A surface that mixes small hydrophobic side chains with charged groups and exposed loop backbone poses an awkward chemical problem: a binder must cover the greasy parts while compensating each polar group it takes away from water. The site here was of that kind, formed from helices and loops of a heavy-metal-associated domain-containing protein from Bacillota, and the binder was a nanobody. Nothing was measured at the bench; every structure and every effect on binding was a computed prediction.

The target sequence was: MKKKVVVVGMKCENCAKHIKEAISNVEGVTSADINISNKSVIVETNTEVSDEAIKLAVNSEKYKVVEIETI

The starting nanobody was: EVQLVESGGRLVRTGGSLRLSCAASGFISGIYQVGWFRQAPGKEREVVAAIHYYGSDAWHADFVKGRFTISRDNAKNTVYLQMNSLKPEDTAVYYCAALVRTPTGRLYLYWGQGTQVTVSS

Predicted complex (target, then binder):
Amino acid sequence: MKKKVVVVGMKCENCAKHIKEAISNVEGVTSADINISNKSVIVETNTEVSDEAIKLAVNSEKYKVVEIETI
Amino acid sequence: EVQLVESGGRLVRTGGSLRLSCAASGFISGIYQVGWFRQAPGKEREVVAAIHYYGSDAWHADFVKGRFTISRDNAKNTVYLQMNSLKPEDTAVYYCAALVRTPTGRLYLYWGQGTQVTVSS
Repeated sequence: MKKKVVVVGMKCENCAKHIKEAISNVEGVTSADINISNKSVIVETNTEVSDEAIKLAVNSEKYKVVEIETI
Repeated sequence: EVQLVESGGRLVRTGGSLRLSCAASGFISGIYQVGWFRQAPGKEREVVAAIHYYGSDAWHADFVKGRFTISRDNAKNTVYLQMNSLKPEDTAVYYCAALVRTPTGRLYLYWGQGTQVTVSS
């Protein structure tokens, strides 16, 4: 299963690294590929992973998930 | 395994205030982040606010900013949601959820059973 996660506030490589690590640690996530220029993360999963788990893993004072789309 | 129990939901009038509590038990040393979600009838569940359990970082959804404040008291293993200036559209079941890091380093999401908040006009 793939999800496109749009994150506001992801502006640099260190920001992207933190977001990738947070999402990658969520149980069921197999990969997280960051695209800084379009502010998105393509998340692959081997089990059902809730949008709420992704939001909690990413959202912070600096970064906010504004959209999750199953693709 | 972590258990979460919400409390404090009740009927309040528009403009009123209410504090919700989420008490955590079980494997609380693994708690990474705790958040509040809400679900109104016929709507999808939406994130309201979250806080790092052992850090200083907290955030709030834009639709509650300035009205709701998340906080925690780790001595009581409890996370709070202070809700001020309540509106009828805040009527929902409010759920506490926790991301918990297991010994293998993976994050699992645990849910409470919810507490009903009703805001009358």

Numbering runs sequentially along each chain, with no antibody scheme, and residues are the nanobody's unless assigned to the target. At the outset, Gln33 in CDR1, Leu99 and Leu109 in CDR3, and framework residues Phe37 and Trp111 covered the target helix bearing Glu52, Ala53, Leu56 and Ala57. Arg106, Leu107 and Tyr108 in CDR3 met the target loop around Glu27. Trp59 in CDR2 lay against target Asn59 and Ser60, and framework Asp62 formed a salt bridge with target Lys64.

The first candidate, with phenylalanine in place of Arg106 and isoleucine in place of Leu107, ranked far lower than the start. The arginine had hydrogen-bonded to the backbone of target Ser24, Val26 and Val29 and paired with target Glu27; phenylalanine merely rested against that glutamate. Position 107 lost its backbone hydrogen bond to target Asn25, and Tyr108 its bond to target Glu27. Dismantling this polar network was the likely cost, and both edits were dropped.

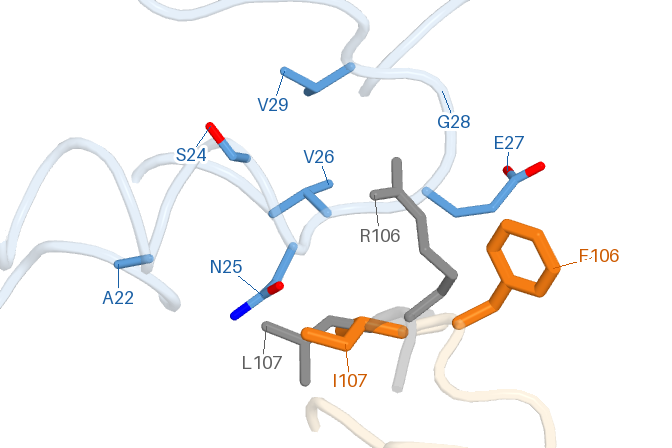
Phenylalanine in place of Arg106 and isoleucine in place of Leu107 near target Ser24 to Val29, with old side chains gray, new ones orange and target residues blue. The close-ups each come from a single predicted structure, whose polar contacts are dashed; the text goes by what most predictions agree on, which may be fewer bonds.

Isoleucine in place of Ala58, together with lysine in place of Tyr108, was predicted to be advantageous. The contacts did not explain why. Position 58, in CDR2, still only grazed target Glu61, the lysine gave up tyrosine's hydrogen bond and packing with target Glu27, and Arg106 lost its salt bridge. This candidate became the parent sequence, the basis for further edits and comparisons.

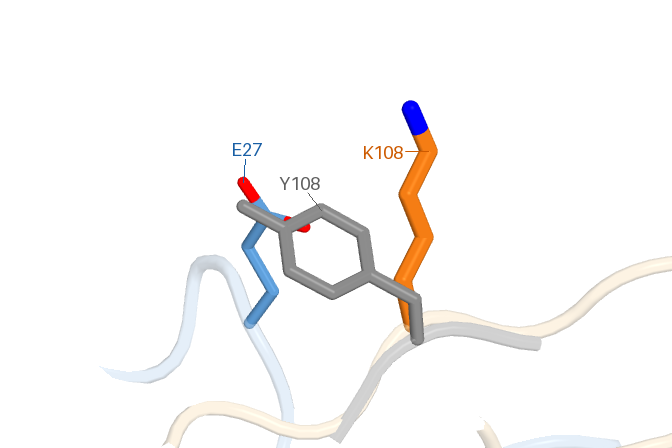
Lysine in place of Tyr108, beside target Glu27.

Serine in place of Lys108 was predicted to be harmless, ranking about level with the parent sequence. Both side chains only brushed target Glu27, suggesting that a positive charge here mattered little. Lysine stayed.

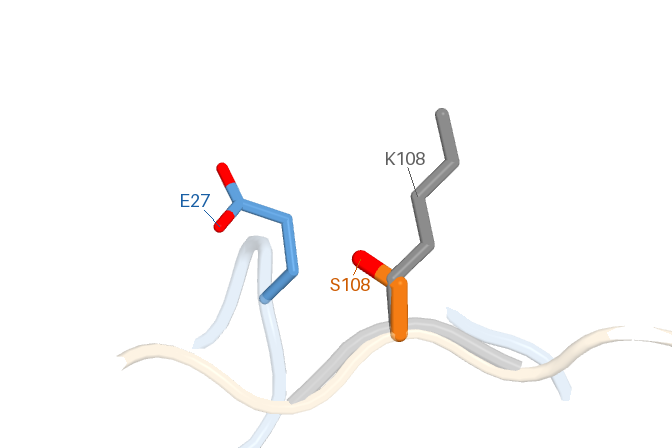
Serine in place of Lys108, beside target Glu27.

A candidate with tryptophan in place of Leu99 and threonine in place of Arg106 scored far below the parent sequence. It could not be placed reliably on the target, so its contacts were unknown. A bulky indole may have fitted poorly where leucine had met target Leu56 and Ala57, and threonine was probably too short to reach the backbone that arginine had held.

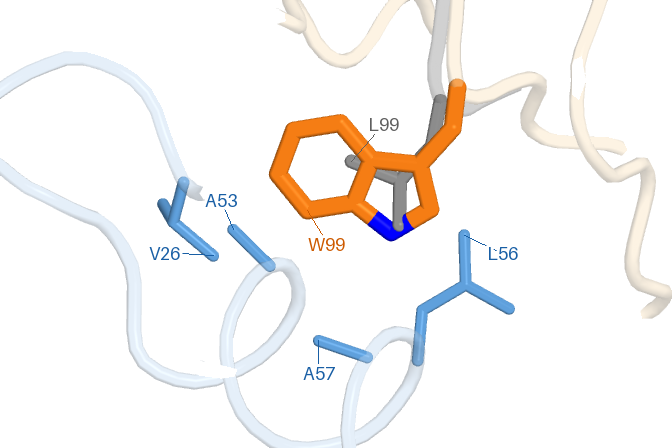
Tryptophan in place of Leu99, with target Val26, Ala53, Leu56 and Ala57.

Valine in place of Ile58 and serine in place of Leu109 were together predicted to be harmful. Position 58 remained peripheral, but where leucine had packed against target Glu52 and Ala53, serine scarcely reached target Ser50 and Ala53. Lost cover over the helix seemed the likelier cause.

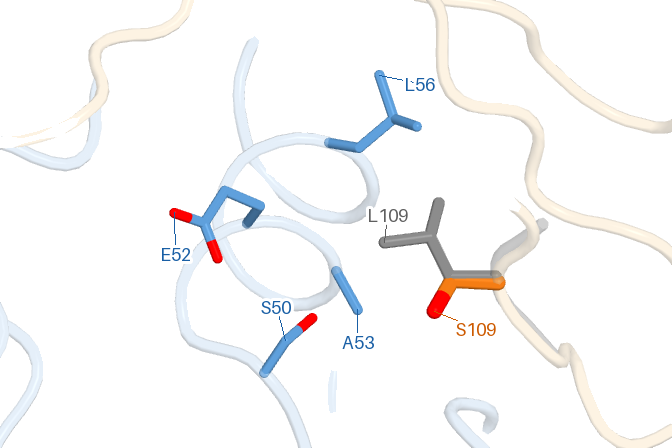
Serine in place of Leu109, near target Ser50, Glu52, Ala53 and Leu56.

With lysine in place of Gln33 and tyrosine in place of Ala50, the design ranked lower. Lysine kept glutamine's hydrogen bond to the backbone of target Leu56 and added one to that of target Asn59, but stopped packing on the leucine. The tyrosine, in CDR2, lay against both residues and bonded to the backbone of target Asn59 and Ser60, where Trp59 lost its packing. The new ring may simply have displaced a useful neighbour.

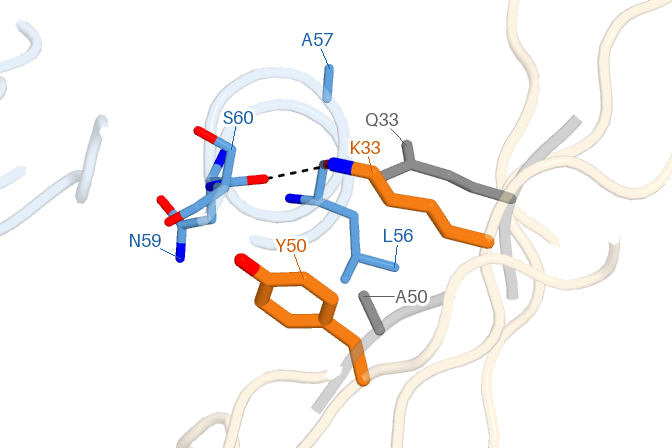
Lysine in place of Gln33 and tyrosine in place of Ala50, with target Leu56, Ala57, Asn59 and Ser60.

Pairing isoleucine in place of Leu107 with arginine in place of Leu109 was predicted to be severely damaging. No dependable binding geometry emerged to show why. The leucines had lain against target Asn25 and against target Glu52 and Ala53, respectively; offering a positive charge near that glutamate was evidently not enough in this combination.

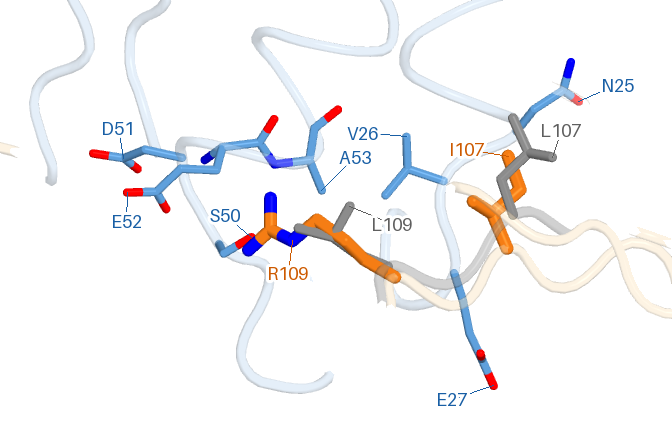
Isoleucine in place of Leu107 and arginine in place of Leu109, laid onto the parent sequence's pose, near target Asn25 to Glu27 and Ser50 to Ala53.

Threonine in place of Ile28, with glutamine in place of Thr102, scored above the parent sequence. Neither new residue, in CDR1 and CDR3 respectively, touched the target steadily, and Thr102 had only skimmed target Glu27. Elsewhere, Gln33 gained a hydrogen bond to the backbone of target Asn59, while Asp57 in CDR2 settled against target Ser60 and bonded to the backbone of target Glu61. The benefit may have come indirectly through loop positioning. Both edits were carried forward.

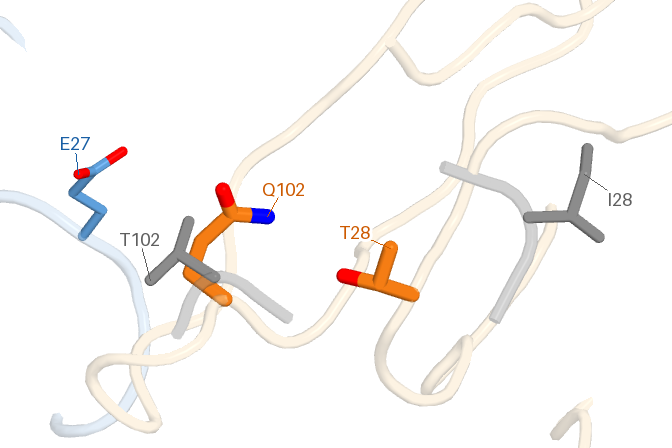
Glutamine in place of Thr102 and threonine in place of Ile28, with target Glu27.

Next came tyrosine in place of Arg106 and tryptophan in place of Leu109, and the candidate ranked far lower. Its placement was too uncertain to read contacts from. Plausibly, tyrosine could not reproduce arginine's bonds to the target loop, or tryptophan crowded leucine's spot on the helix.

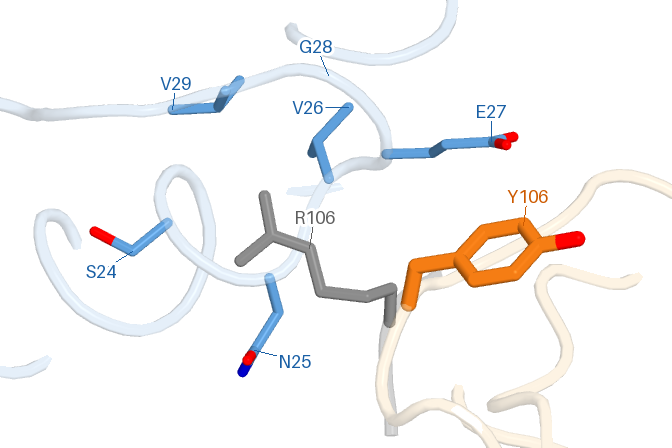
Tyrosine in place of Arg106, with target Ser24 to Val29.

Tryptophan in place of Leu107 alongside glycine in place of Leu109 was predicted to be damaging. Tryptophan preserved the main-chain bonds to target Asn25 and Glu27 and extended its packing to target Ala22 and Val26, and framework Arg45 gained a salt bridge with target Glu52. Glycine, however, lost hold of the helix, and Asp57 let go of target Ser60 and Glu61. The losses apparently outweighed the gains.

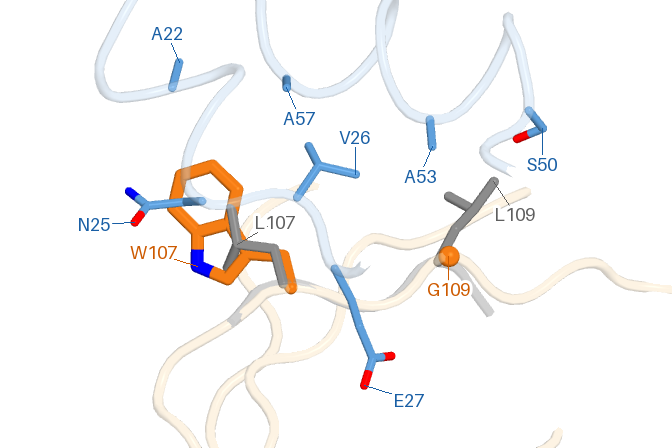
Tryptophan in place of Leu107 and glycine in place of Leu109, with target Ala22, Asn25, Val26, Glu27 and Ala53.

Threonine in place of Ile58 and lysine in place of Arg106 were predicted to be tolerated, with no clear gain or loss. Position 58 stayed on the fringe. Lysine kept the hydrogen bond to the backbone of target Ser24 and lay against target Asn25 and Glu27, though the bonds to target Val26 and Val29 disappeared. A long, positively charged donor therefore seemed to matter more than arginine's full network. The parent sequence was retained.

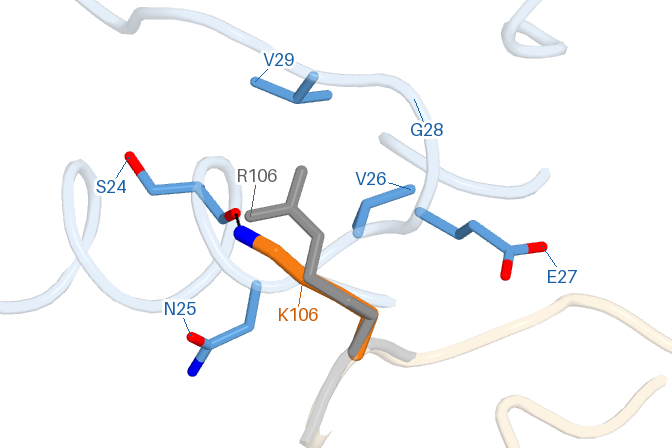
Lysine in place of Arg106, with target Ser24 to Val29.

The candidate carrying methionine in place of Asp57 and tryptophan in place of Leu99 scored far below the parent sequence. Tryptophan added target Val26 and Ala53 to leucine's contacts, but methionine lost aspartate's hold on target Ser60 and Glu61. Gln33 also lost its hydrogen bonds to the target backbone, and Trp59 left target Lys64. The larger ring may have shifted the interface, although neither edit was tested alone.

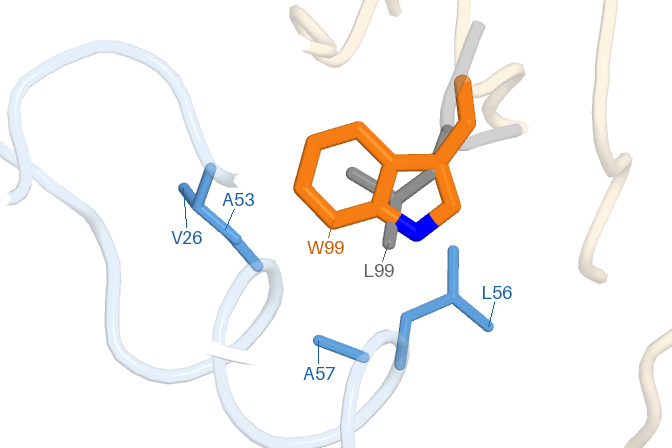
Tryptophan in place of Leu99, near target Val26, Ala53, Leu56 and Ala57.

On its own, tyrosine in place of Leu109 ranked lower. It kept the packing on target Glu52 and Ala53 and reached target Leu56 too, yet Trp111 came away from that glutamate and Asp57 from target Ser60. Extra bulk here seemed to come at other residues' expense.

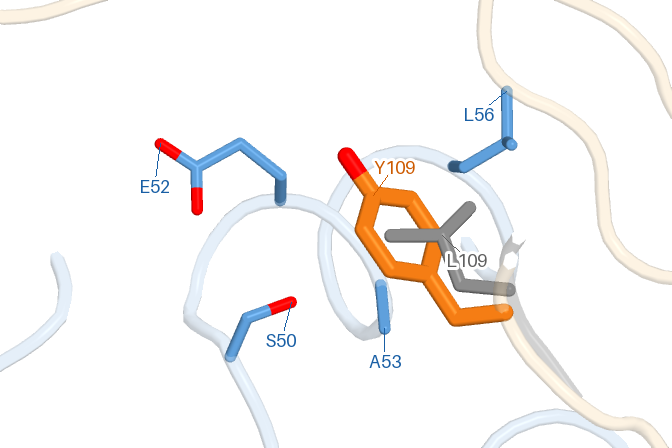
Tyrosine in place of Leu109, with target Ser50, Glu52, Ala53 and Leu56.

Arginine in place of Gln33, also a lone edit, was predicted to be helpful. It preserved the hydrogen bonds to the backbone of target Leu56 and Asn59 and extended the packing from target Leu56 to Ala57. Arginine probably suited this helix end because its guanidinium can donate to exposed carbonyls while its long stem covers nonpolar surface. The edit joined the parent sequence.

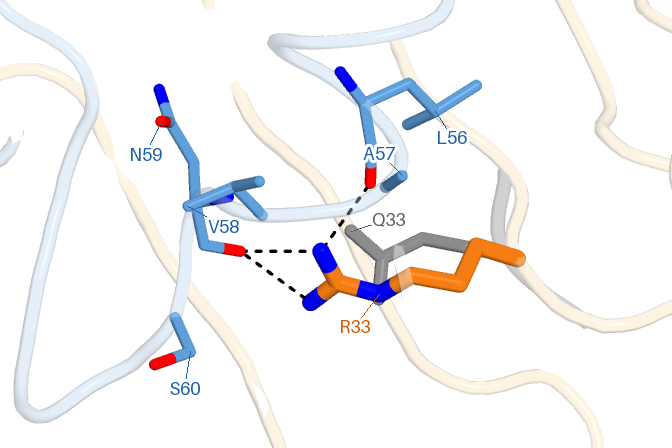
Arginine in place of Gln33, with target Leu56 to Ser60.

Leucine in place of both Arg33 and Trp59 was predicted to be very harmful. Leu33 still touched target Leu56, but its side chain could donate no hydrogen bonds. Leu59 kept target Asn59 and Ser60 while missing target Lys64, and Asp57 disengaged as well. Both polar anchoring and broad aromatic contact were gone, and either could have mattered.

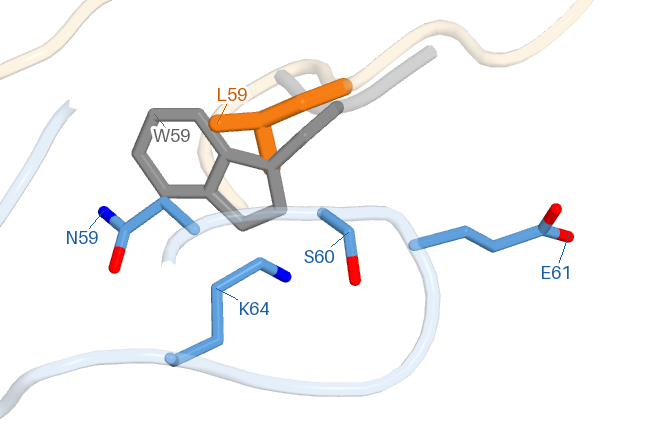
Leucine in place of Trp59, with target Asn59, Ser60, Glu61 and Lys64.

Combining tyrosine in place of Arg106 with aspartate in place of Leu109 gave a candidate that scored below the parent sequence. Tyrosine rested on target Asn25 and Glu27 without arginine's hydrogen bonds. Aspartate bonded to target Ser50 and still met target Ala53, but left the like-charged target Glu52, while Arg33 slipped off target Ala57. The new polar contact apparently could not repay these losses.

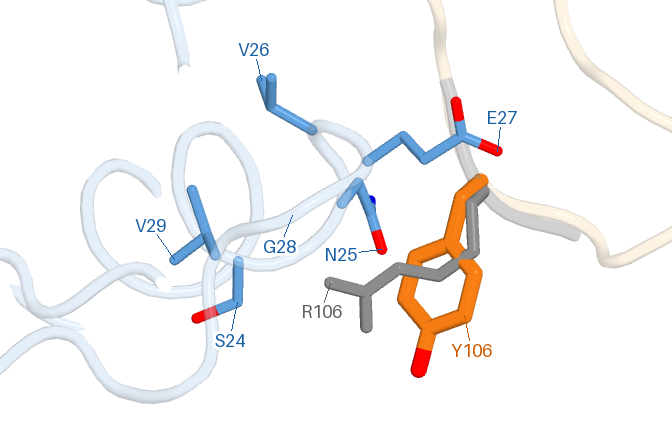
Tyrosine in place of Arg106, beside target Ser24 to Val29.

With leucine in place of both Tyr32 and Ala50, the candidate ranked lower. Position 32, in CDR1, lost its faint contact with target Ala22 and Ala57, whereas Leu50 packed on target Leu56 and Asn59, which alanine had hardly reached. Meanwhile Arg33 lost target Ala57, and Asp57 its bond to target Glu61. As with tyrosine earlier, bulk at position 50 may have disturbed the neighbours.

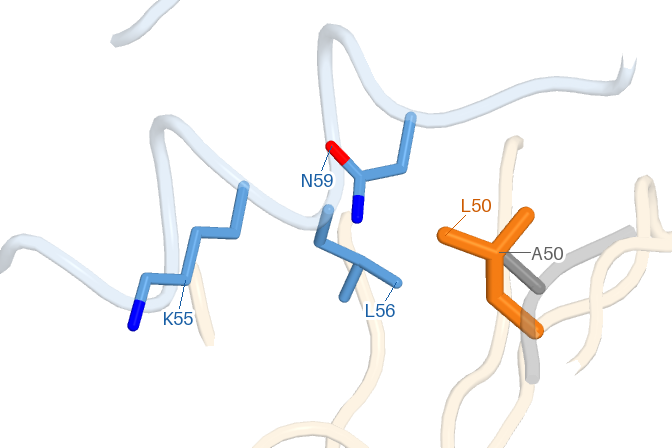
Leucine in place of Ala50, with target Lys55, Leu56 and Asn59.

The best design overall was thus the candidate that introduced Arg33, which also carried Thr28, Ile58, Gln102 and Lys108. It ranked far higher than the start, and its interface was predicted with confidence.

Its sequence was: EVQLVESGGRLVRTGGSLRLSCAASGFTSGIYRVGWFRQAPGKEREVVAAIHYYGSDIWHADFVKGRFTISRDNAKNTVYLQMNSLKPEDTAVYYCAALVRQPTGRLKLYWGQGTQVTVSS

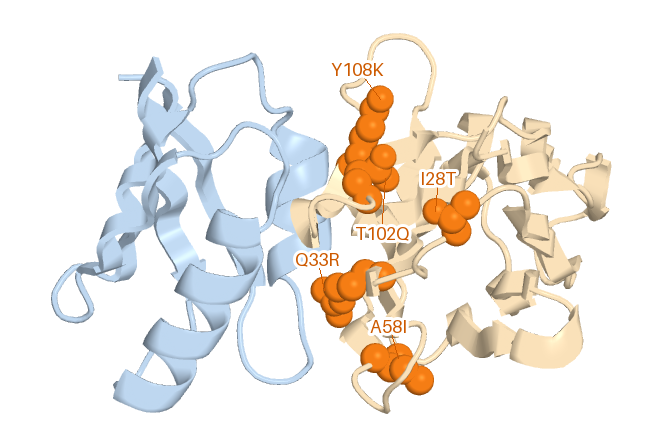
The whole final complex, with the target pale blue, the nanobody pale orange and side chains that differ from the start as orange spheres.

What, then, did the predictions favor against this target? They favored long hydrogen-bond donors facing exposed backbone: arginine at position 33 for target Leu56 and Asn59, and arginine or lysine at 106 near target Ser24, with the main chain of Leu107 bonded alongside. Over the target helix they favored leucines at 99 and 109, accompanied by Phe37, Trp111 and a salt bridge from Arg45 to target Glu52. Asp57, Trp59 and Asp62 held the target stretch from Asn59 to Lys64, while positions 58 and 108 allowed some variety.

The predictions argued against shrinking or enlarging Leu109, adding bulk at 50 or 99, and replacing the long donors with short or hydrophobic side chains, although most of that evidence came from paired edits. Above all, they disfavored extra packing that came at the price of the neighbours' hydrogen bonds to the target backbone.